Editing an antibody against an acidic helical surface

A protein surface rich in aspartate and glutamate poses a chemical problem: its charged groups are comfortable in water, and a binder that covers them must replace the interactions they lose. The target here, a DUF4259 domain-containing protein, presented such a site, with acidic, polar and nonpolar side chains mixed along its helices.

Target sequence: MGAWGVDTFDNDTACDWAASLEDYEDLSLVTSALQTAIDESEDYLNADVASAALAACEVIARLHGRFGARNSYTESVDEWVRAHPLVPDDSIVALALEAIDAVLGKHSELRQLWEEGDGNAAAWKQSVESLRRRVSG

Starting antibody Fv: VH: QVQLVQSGAEVKKPGASVKVSCKASGYTFTKHGMHWVRQAPGQGLEWVGWIYPKNGVTFYAQKFRGRVTMTRDTSISTAYMELSRLRSDDTAVYYCARQRRRRSGGAFDYWGRGTLVTVSS VL: QAVLTQPPSVSGAPGQRVTISCTGSSSKIMGRVSVHWYQQLPGTAPKLLIYGNNERPSGVPDRFSGSKSGTSASLAITGLQAEDEADYYCQSEYFVLGINVFGGGTQLTVL

Co-folded model of the target and the binder:
Amino acid sequence: MGAWGVDTFDNDTACDWAASLEDYEDLSLVTSALQTAIDESEDYLNADVASAALAACEVIARLHGRFGARNSYTESVDEWVRAHPLVPDDSIVALALEAIDAVLGKHSELRQLWEEGDGNAAAWKQSVESLRRRVSG
Amino acid sequence: QVQLVQSGAEVKKPGASVKVSCKASGYTFTKHGMHWVRQAPGQGLEWVGWIYPKNGVTFYAQKFRGRVTMTRDTSISTAYMELSRLRSDDTAVYYCARQRRRRSGGAFDYWGRGTLVTVSS
Amino acid sequence: QAVLTQPPSVSGAPGQRVTISCTGSSSKIMGRVSVHWYQQLPGTAPKLLIYGNNERPSGVPDRFSGSKSGTSASLAITGLQAEDEADYYCQSEYFVLGINVFGGGTQLTVL
Repeated sequence: MGAWGVDTFDNDTACDWAASLEDYEDLSLVTSALQTAIDESEDYLNADVASAALAACEVIARLHGRFGARNSYTESVDEWVRAHPLVPDDSIVALALEAIDAVLGKHSELRQLWEEGDGNAAAWKQSVESLRRRVSG
Repeated sequence: QVQLVQSGAEVKKPGASVKVSCKASGYTFTKHGMHWVRQAPGQGLEWVGWIYPKNGVTFYAQKFRGRVTMTRDTSISTAYMELSRLRSDDTAVYYCARQRRRRSGGAFDYWGRGTLVTVSS
Repeated sequence: QAVLTQPPSVSGAPGQRVTISCTGSSSKIMGRVSVHWYQQLPGTAPKLLIYGNNERPSGVPDRFSGSKSGTSASLAITGLQAEDEADYYCQSEYFVLGINVFGGGTQLTVL
């Protein structure tokens, strides 16, 4: 399933992941997505896993009040964050930053697909780097 | 040689809790996820959840959320699963199982022998 | 929430080929999972036979093979032997959600 833009929620995988978040009231789905991407990055990081990890990073950034794009595709995450004002601790932030490194790393299918595409790789990387800054604070 | 040695059988009454241990050897404990899977008598396998031992990250199947807690002690390479508010349909063999290096590309390559937990009045 | 359907039983004679199916509820979901297969001999823990749809761990004979297409995955056993009599489980790994689901299991009888 393709992406319609370079931002985190501009694809079906991220949006489907975000819809599943409604079944949870803690960060377990978030940390599961982050850890899965980190584990896969040692061999082959599947693009859907990477997309879900970036969505998980957005939850962390938005819990800190650092929103990126806000539109119809982010509504479910933004509502979840409003309803669950959790404070991610330093270890969860570190996990998110490690996941971003994995998504940008050498085994990342998602990075490879953007780099092989029609000239949007730089914009995508800028979107991911913006997310990294919003996670780290 | 990878081994997962589980604690012995338990008999519990409804409403009690049980804590099963799984001691790992023959590999780097902190580099592999640990899963818990149960099997009721004459039934199939049912996934309970997992823990990543390095940092204690957990994820539980929805059926068990609120009743299960998975922990580990990295100094003795041991994972634990605690199930509370037991009912008779929790009677099962509980297995620990090691995930291959990769979570999504790996399966459970080594299993403990199982711990029978019997819940009866 | 995903359901994996396996036939309750299959049988074959020594030397024959059998297949065991593992069917998900939709091809979209099946396209997003890795399927693994386990053998469980009576009274023992499960043993990994196939991972990542079609990969064999070291020590598993090449007469065991796996495949995945559409809504279904399949375990094939050729050159059937008496010791293959066991229960077989598929497992899907919904890696974007971190959720694992087992099929109901298939009892293989060797005639």

All structures and binding outcomes below came from computation, and none was measured. Numbering runs sequentially along each chain rather than by an antibody scheme. Antibody residues carry VH or VL, and residues without a prefix belong to the target. Each variant was built on the working design, the best one found up to that point, and compared with it.

The first variant combined VH G33->A in CDR-H1 with VL V33->I in CDR-L1. Neither original residue touched the target consistently. Predicted binding became much stronger, and both edits were kept. The new side chains also lacked steady contacts, but the backbone of VL L97 gained a hydrogen bond to S32. Slightly larger side chains may have settled the loops from within, though the share of each edit was unknown.

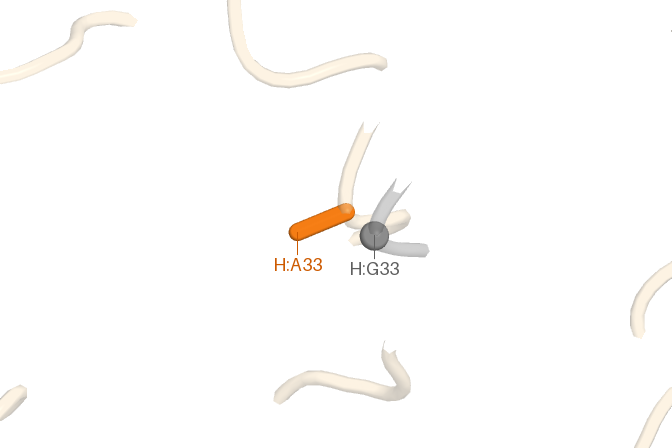
VH G33->A is shown with the old residue gray and the new one orange; target residues, blue in the close-ups, are too distant to appear here. Throughout, dashed lines are the polar contacts of just the one model drawn; some don't hold up in repeat predictions, and the text doesn't count them.

Next came VH N55->Y in CDR-H2 and VL V96->N in CDR-L3. The asparagine had hydrogen-bonded to Q35, and the valine had rested against D48. This pair made predicted binding much weaker and was dropped. The tyrosine reached S91, A94, L95 and E98, while VL N96 only grazed W17, S20 and L29. The antibody shifted, separating VH W50 from S32, VH V57 from Q35 and VH F59 from Y24. The new contacts apparently could not repay the disturbed packing.

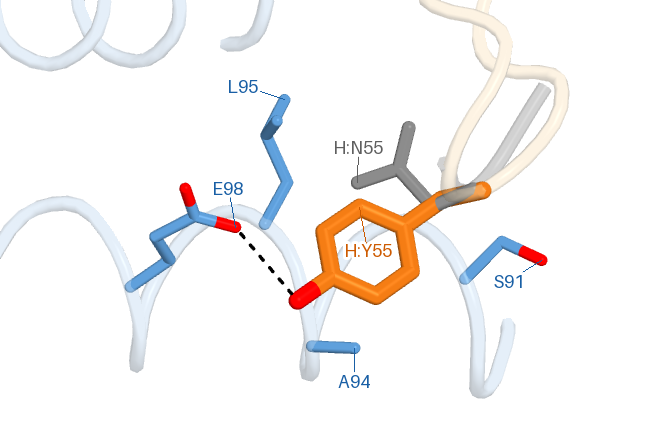
VH N55->Y is shown near target S91, A94, L95 and E98, with the old antibody laid onto the new pose.

The third variant made VH G105->L, at a CDR-H3 position without steady contact, and VL F95->L, whose ring had lain against V49. Binding was predicted to be weaker, so the working design stayed. VH L105 found no partner, and VL L95 met T36 instead. Salt bridges from VH R101 to D43 and VL R32 to D16 disappeared, as did VH V57 packing against Q35. Either leucine might have nudged the loops out of place.

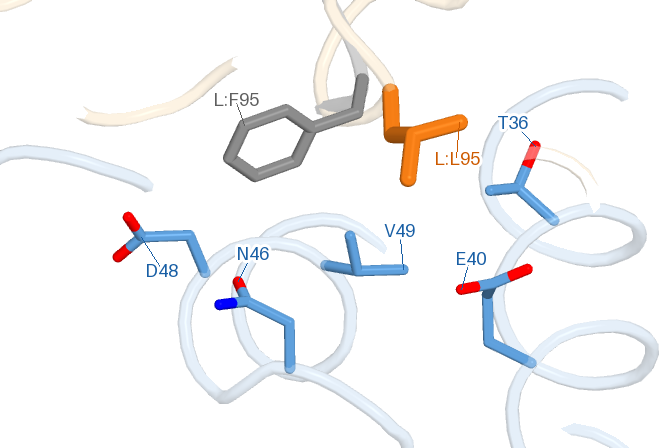
VL F95->L is shown with target T36, E40, N46, D48 and V49.

VH N55->A was then paired with VL K28->E, replacing a hydrogen-bond partner of Q35 and a salt-bridge partner of D16. The result was weaker predicted binding, and neither edit was retained. Alanine scarcely reached Q35, and glutamate made no lasting contact. Both losses made chemical sense, since a methyl group cannot hydrogen-bond and a carboxylate would be expected to repel D16.

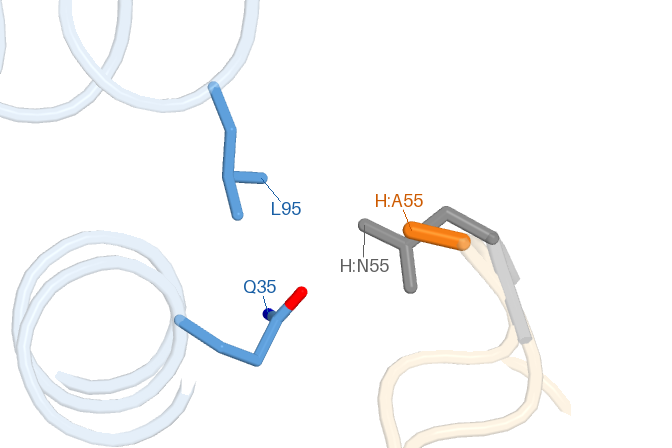
VH N55->A is shown beside target Q35 and L95.

The fifth variant carried VH Y52->R and VH F59->W. The tyrosine had covered Q35 and D39, while the phenylalanine sat among Y24, S28, L29 and S32. Predicted binding was far weaker, and the variant was discarded. No reliable bound arrangement emerged, so contacts could not explain the result. One possibility was that tryptophan was too bulky for the space phenylalanine filled.

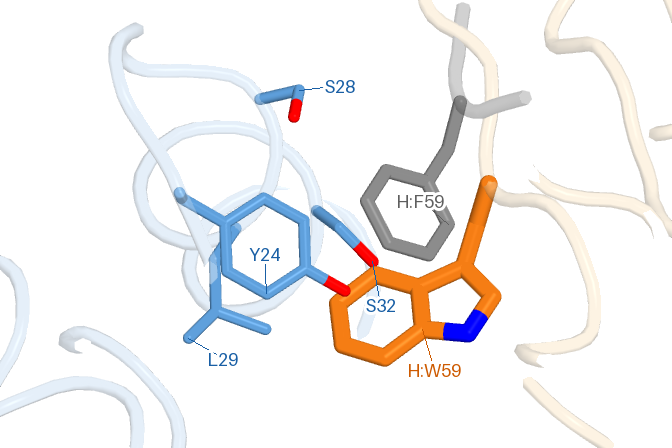
VH F59->W is shown with target Y24, S28, L29 and S32.

VH W50->L and VH R102->L followed. The tryptophan had pressed against S32 and Q35, and the arginine had lain along T36 and E40, forming a salt bridge with the latter. Much weaker predicted binding ruled this pair out, and the antibody's placement was again uncertain. Losing a broad ring, a complementary charge or both could have been responsible.

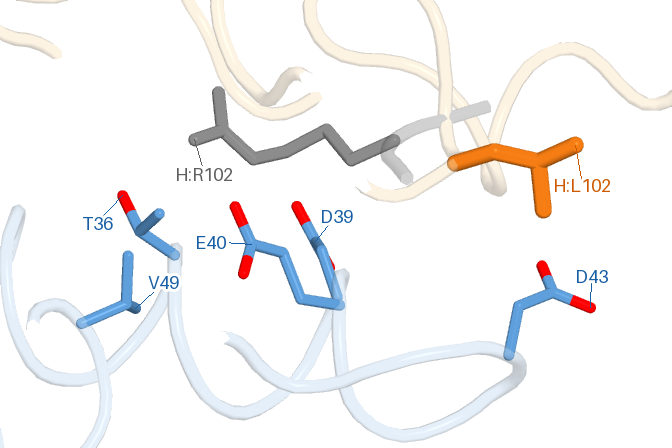
VH R102->L is shown with target T36, D39, E40, D43 and V49.

The seventh variant made VL G31->S, VL Y94->D and VL F95->P. Of the original residues, only the phenylalanine had a steady contact, with V49. Predicted binding was stronger, and all three edits entered the working design. Proline still met V49, the other two made no steady contact, and VL R32 lost its salt bridge to D16. These contacts did not explain the gain, although proline's restricted backbone might have favored a useful CDR-L3 shape.

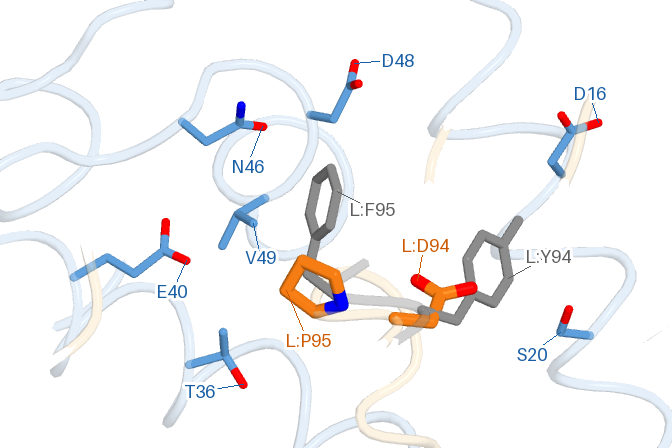
VL F95->P and VL Y94->D are shown with target D16, S20, T36, E40, N46, D48 and V49.

The next variant combined VH H32->Y, VL P95->F and VL I99->A. The histidine had no regular partner, the proline touched V49, and the isoleucine brushed Y24. Predicted binding was essentially unchanged, and the edits were not adopted. The restored phenylalanine skimmed T36, E40 and V49, the other new residues lacked steady contacts, and VH R102 gained packing against N46. This cautioned against crediting proline alone for the previous gain.

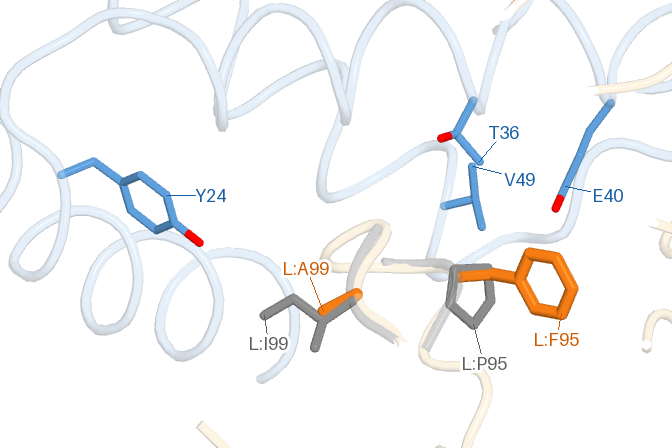
VL P95->F and VL I99->A are shown with target Y24, T36, E40 and V49.

In CDR-H2, VH Y52->Q was tried with VH V57->W. The tyrosine had packed against Q35 and D39 and hydrogen-bonded to D39, while the valine touched T31 and Q35. The pair gave far weaker predicted binding and was set aside. Glutamine preserved the Q35 contact and the hydrogen bond, but tryptophan extended from T31 to I92 and L95. The antibody moved, and VL L97 left S20, suggesting that the larger ring had displaced the interface.

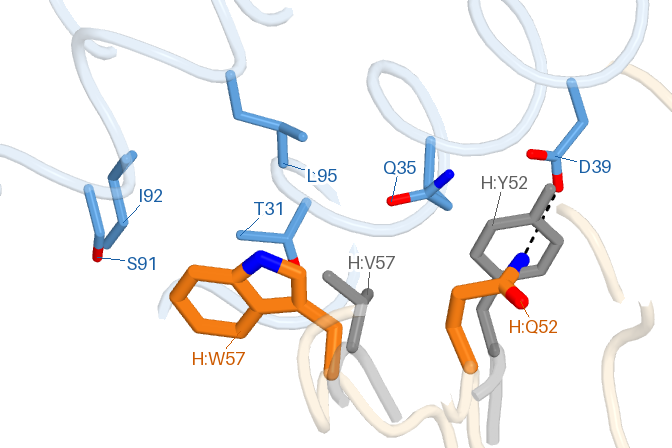
VH V57->W and VH Y52->Q are shown with target T31, Q35, D39, S91, I92 and L95.

The tenth variant made VH R101->N and VH R102->T in CDR-H3, where the arginines had formed salt bridges with E42 and E40, respectively. Predicted binding came out weaker, so the arginines stayed. Asparagine only brushed D39, and threonine had no steady contact. Short, neutral side chains probably lacked both the reach and the charge for this acidic stretch.

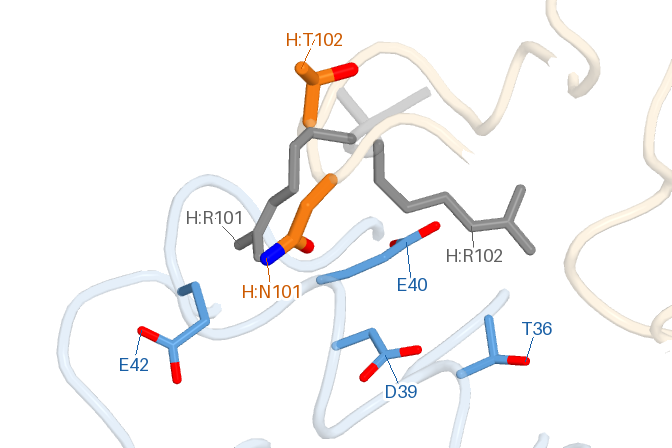
VH R101->N and VH R102->T are shown with target T36, D39, E40 and E42.

In the same loop, VH R102->K and VH R103->K replaced the arginine paired with E40 and the one resting on Y44. Predicted binding held about level, leaving the working design as it was. The lysines packed against E40 and D43, respectively, although the E40 salt bridge and the contact of VL P95 with V49 were lost. A long, positive side chain may have mattered more here than one exact pairing.

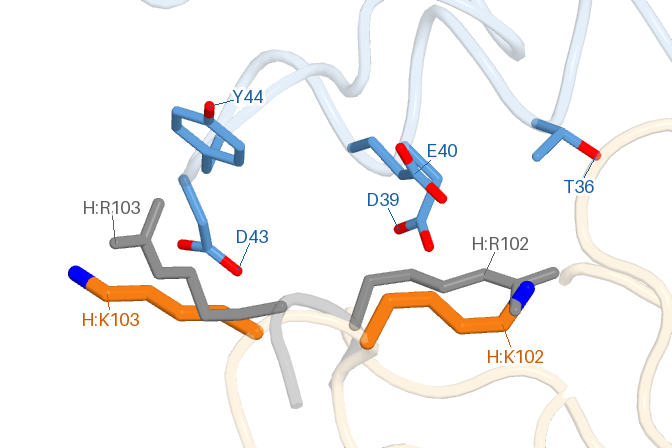
VH R102->K and VH R103->K are shown with target T36, D39, E40, D43 and Y44.

The twelfth variant joined VH N55->S, at the hydrogen bond to Q35, with VL E93->D, at a position without steady contact. Stronger predicted binding carried both edits forward. Serine kept the hydrogen bond, aspartate found no partner, and VH R65 stopped packing against Y24. A compact polar residue plausibly suited Q35, consistent with the tyrosine and alanine variants, but the contacts did not reveal which edit helped.

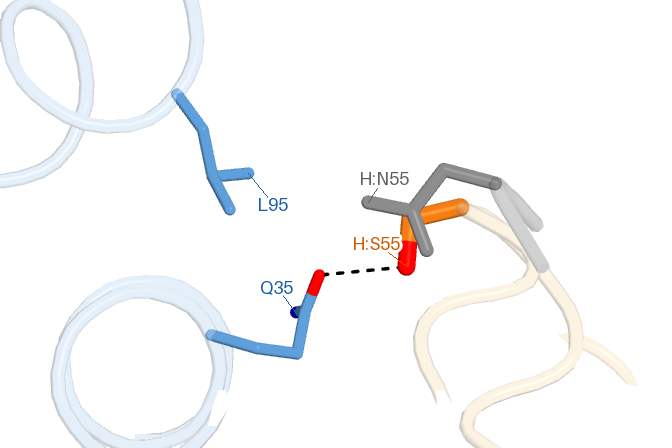
VH N55->S is shown beside target Q35 and L95.

VH Y52->Q was then combined with VL P95->V. The tyrosine had contacted Q35 and D39, and the proline V49. There was no clear change in predicted binding, and neither edit was taken up. Both replacements preserved those contacts, including the hydrogen bond to D39, although VH R101 lost its bonds to D39 and VH R102 its packing against E40. This tolerance of glutamine pointed to VH V57->W as the likelier problem in the ninth variant.

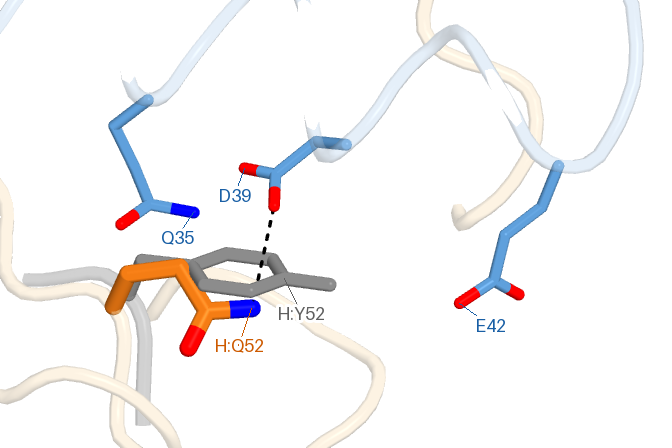
VH Y52->Q is shown with target Q35, D39 and E42.

The fourteenth variant made VH F59->A and VH R102->Y, replacing the ring among Y24, S28, L29 and S32 and the salt-bridge partner of E40. Predicted binding turned much weaker, and the pair was rejected. Alanine just reached S32, while tyrosine lay against E42 and D43. VH R65 gained contact with Y24, but VH Q62 lost D23 and Y24, and VH W50 lost Q35. Removing the phenyl ring probably loosened the surrounding packing, and the lost charge may have added to the cost.

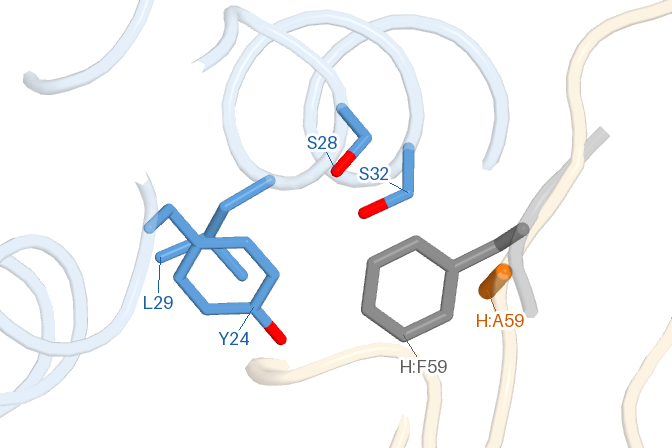
VH F59->A is shown with target Y24, S28, L29 and S32.

The best design overall was the twelfth variant, with much stronger predicted binding than the start and a confidently modelled interface. It carried VH G33->A, VH N55->S, VL G31->S, VL V33->I, VL E93->D, VL Y94->D and VL F95->P.

Final sequence: VH: QVQLVQSGAEVKKPGASVKVSCKASGYTFTKHAMHWVRQAPGQGLEWVGWIYPKSGVTFYAQKFRGRVTMTRDTSISTAYMELSRLRSDDTAVYYCARQRRRRSGGAFDYWGRGTLVTVSS VL: QAVLTQPPSVSGAPGQRVTISCTGSSSKIMSRISVHWYQQLPGTAPKLLIYGNNERPSGVPDRFSGSKSGTSASLAITGLQAEDEADYYCQSDDPVLGINVFGGGTQLTVL

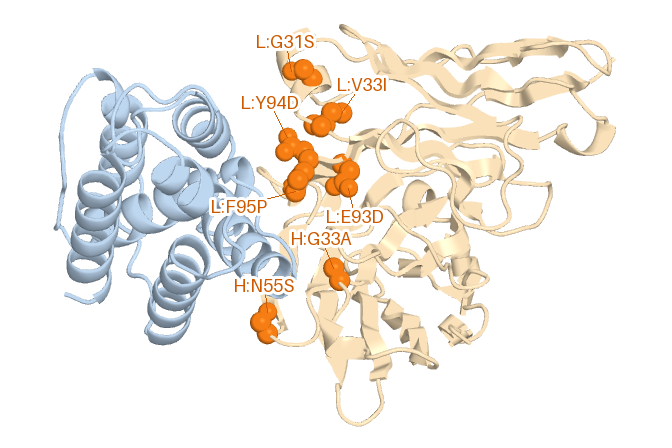
The final complex is shown with the target pale blue, the antibody pale orange and the side chains that differ from the start as orange spheres.

Because every variant held several edits, the lessons for single positions remained inferences. The predictions favored an aromatic core, with VH W50 against S32 and Q35 and VH F59 among Y24, S28, L29 and S32. Beside it they favored tyrosine or glutamine at VH 52 to hydrogen-bond with D39, a small polar partner for Q35 at VH 55, and compact valine at VH 57. The acidic patches were best met by positive side chains: VH 101 to 103 along D39 to D43, VH K31 at E42, VH R65 at D26 and VL K28 at D16. Nonpolar residues at VL 95 to 97 covered V49, W17 and their neighbors, with some latitude at VL 95. The predictions disfavored variants with bulky rings at VH 55 or 57, resized core aromatics, or lost positive charge facing the acids. They favored keeping the main contacts intact while adjusting the loop residues around them.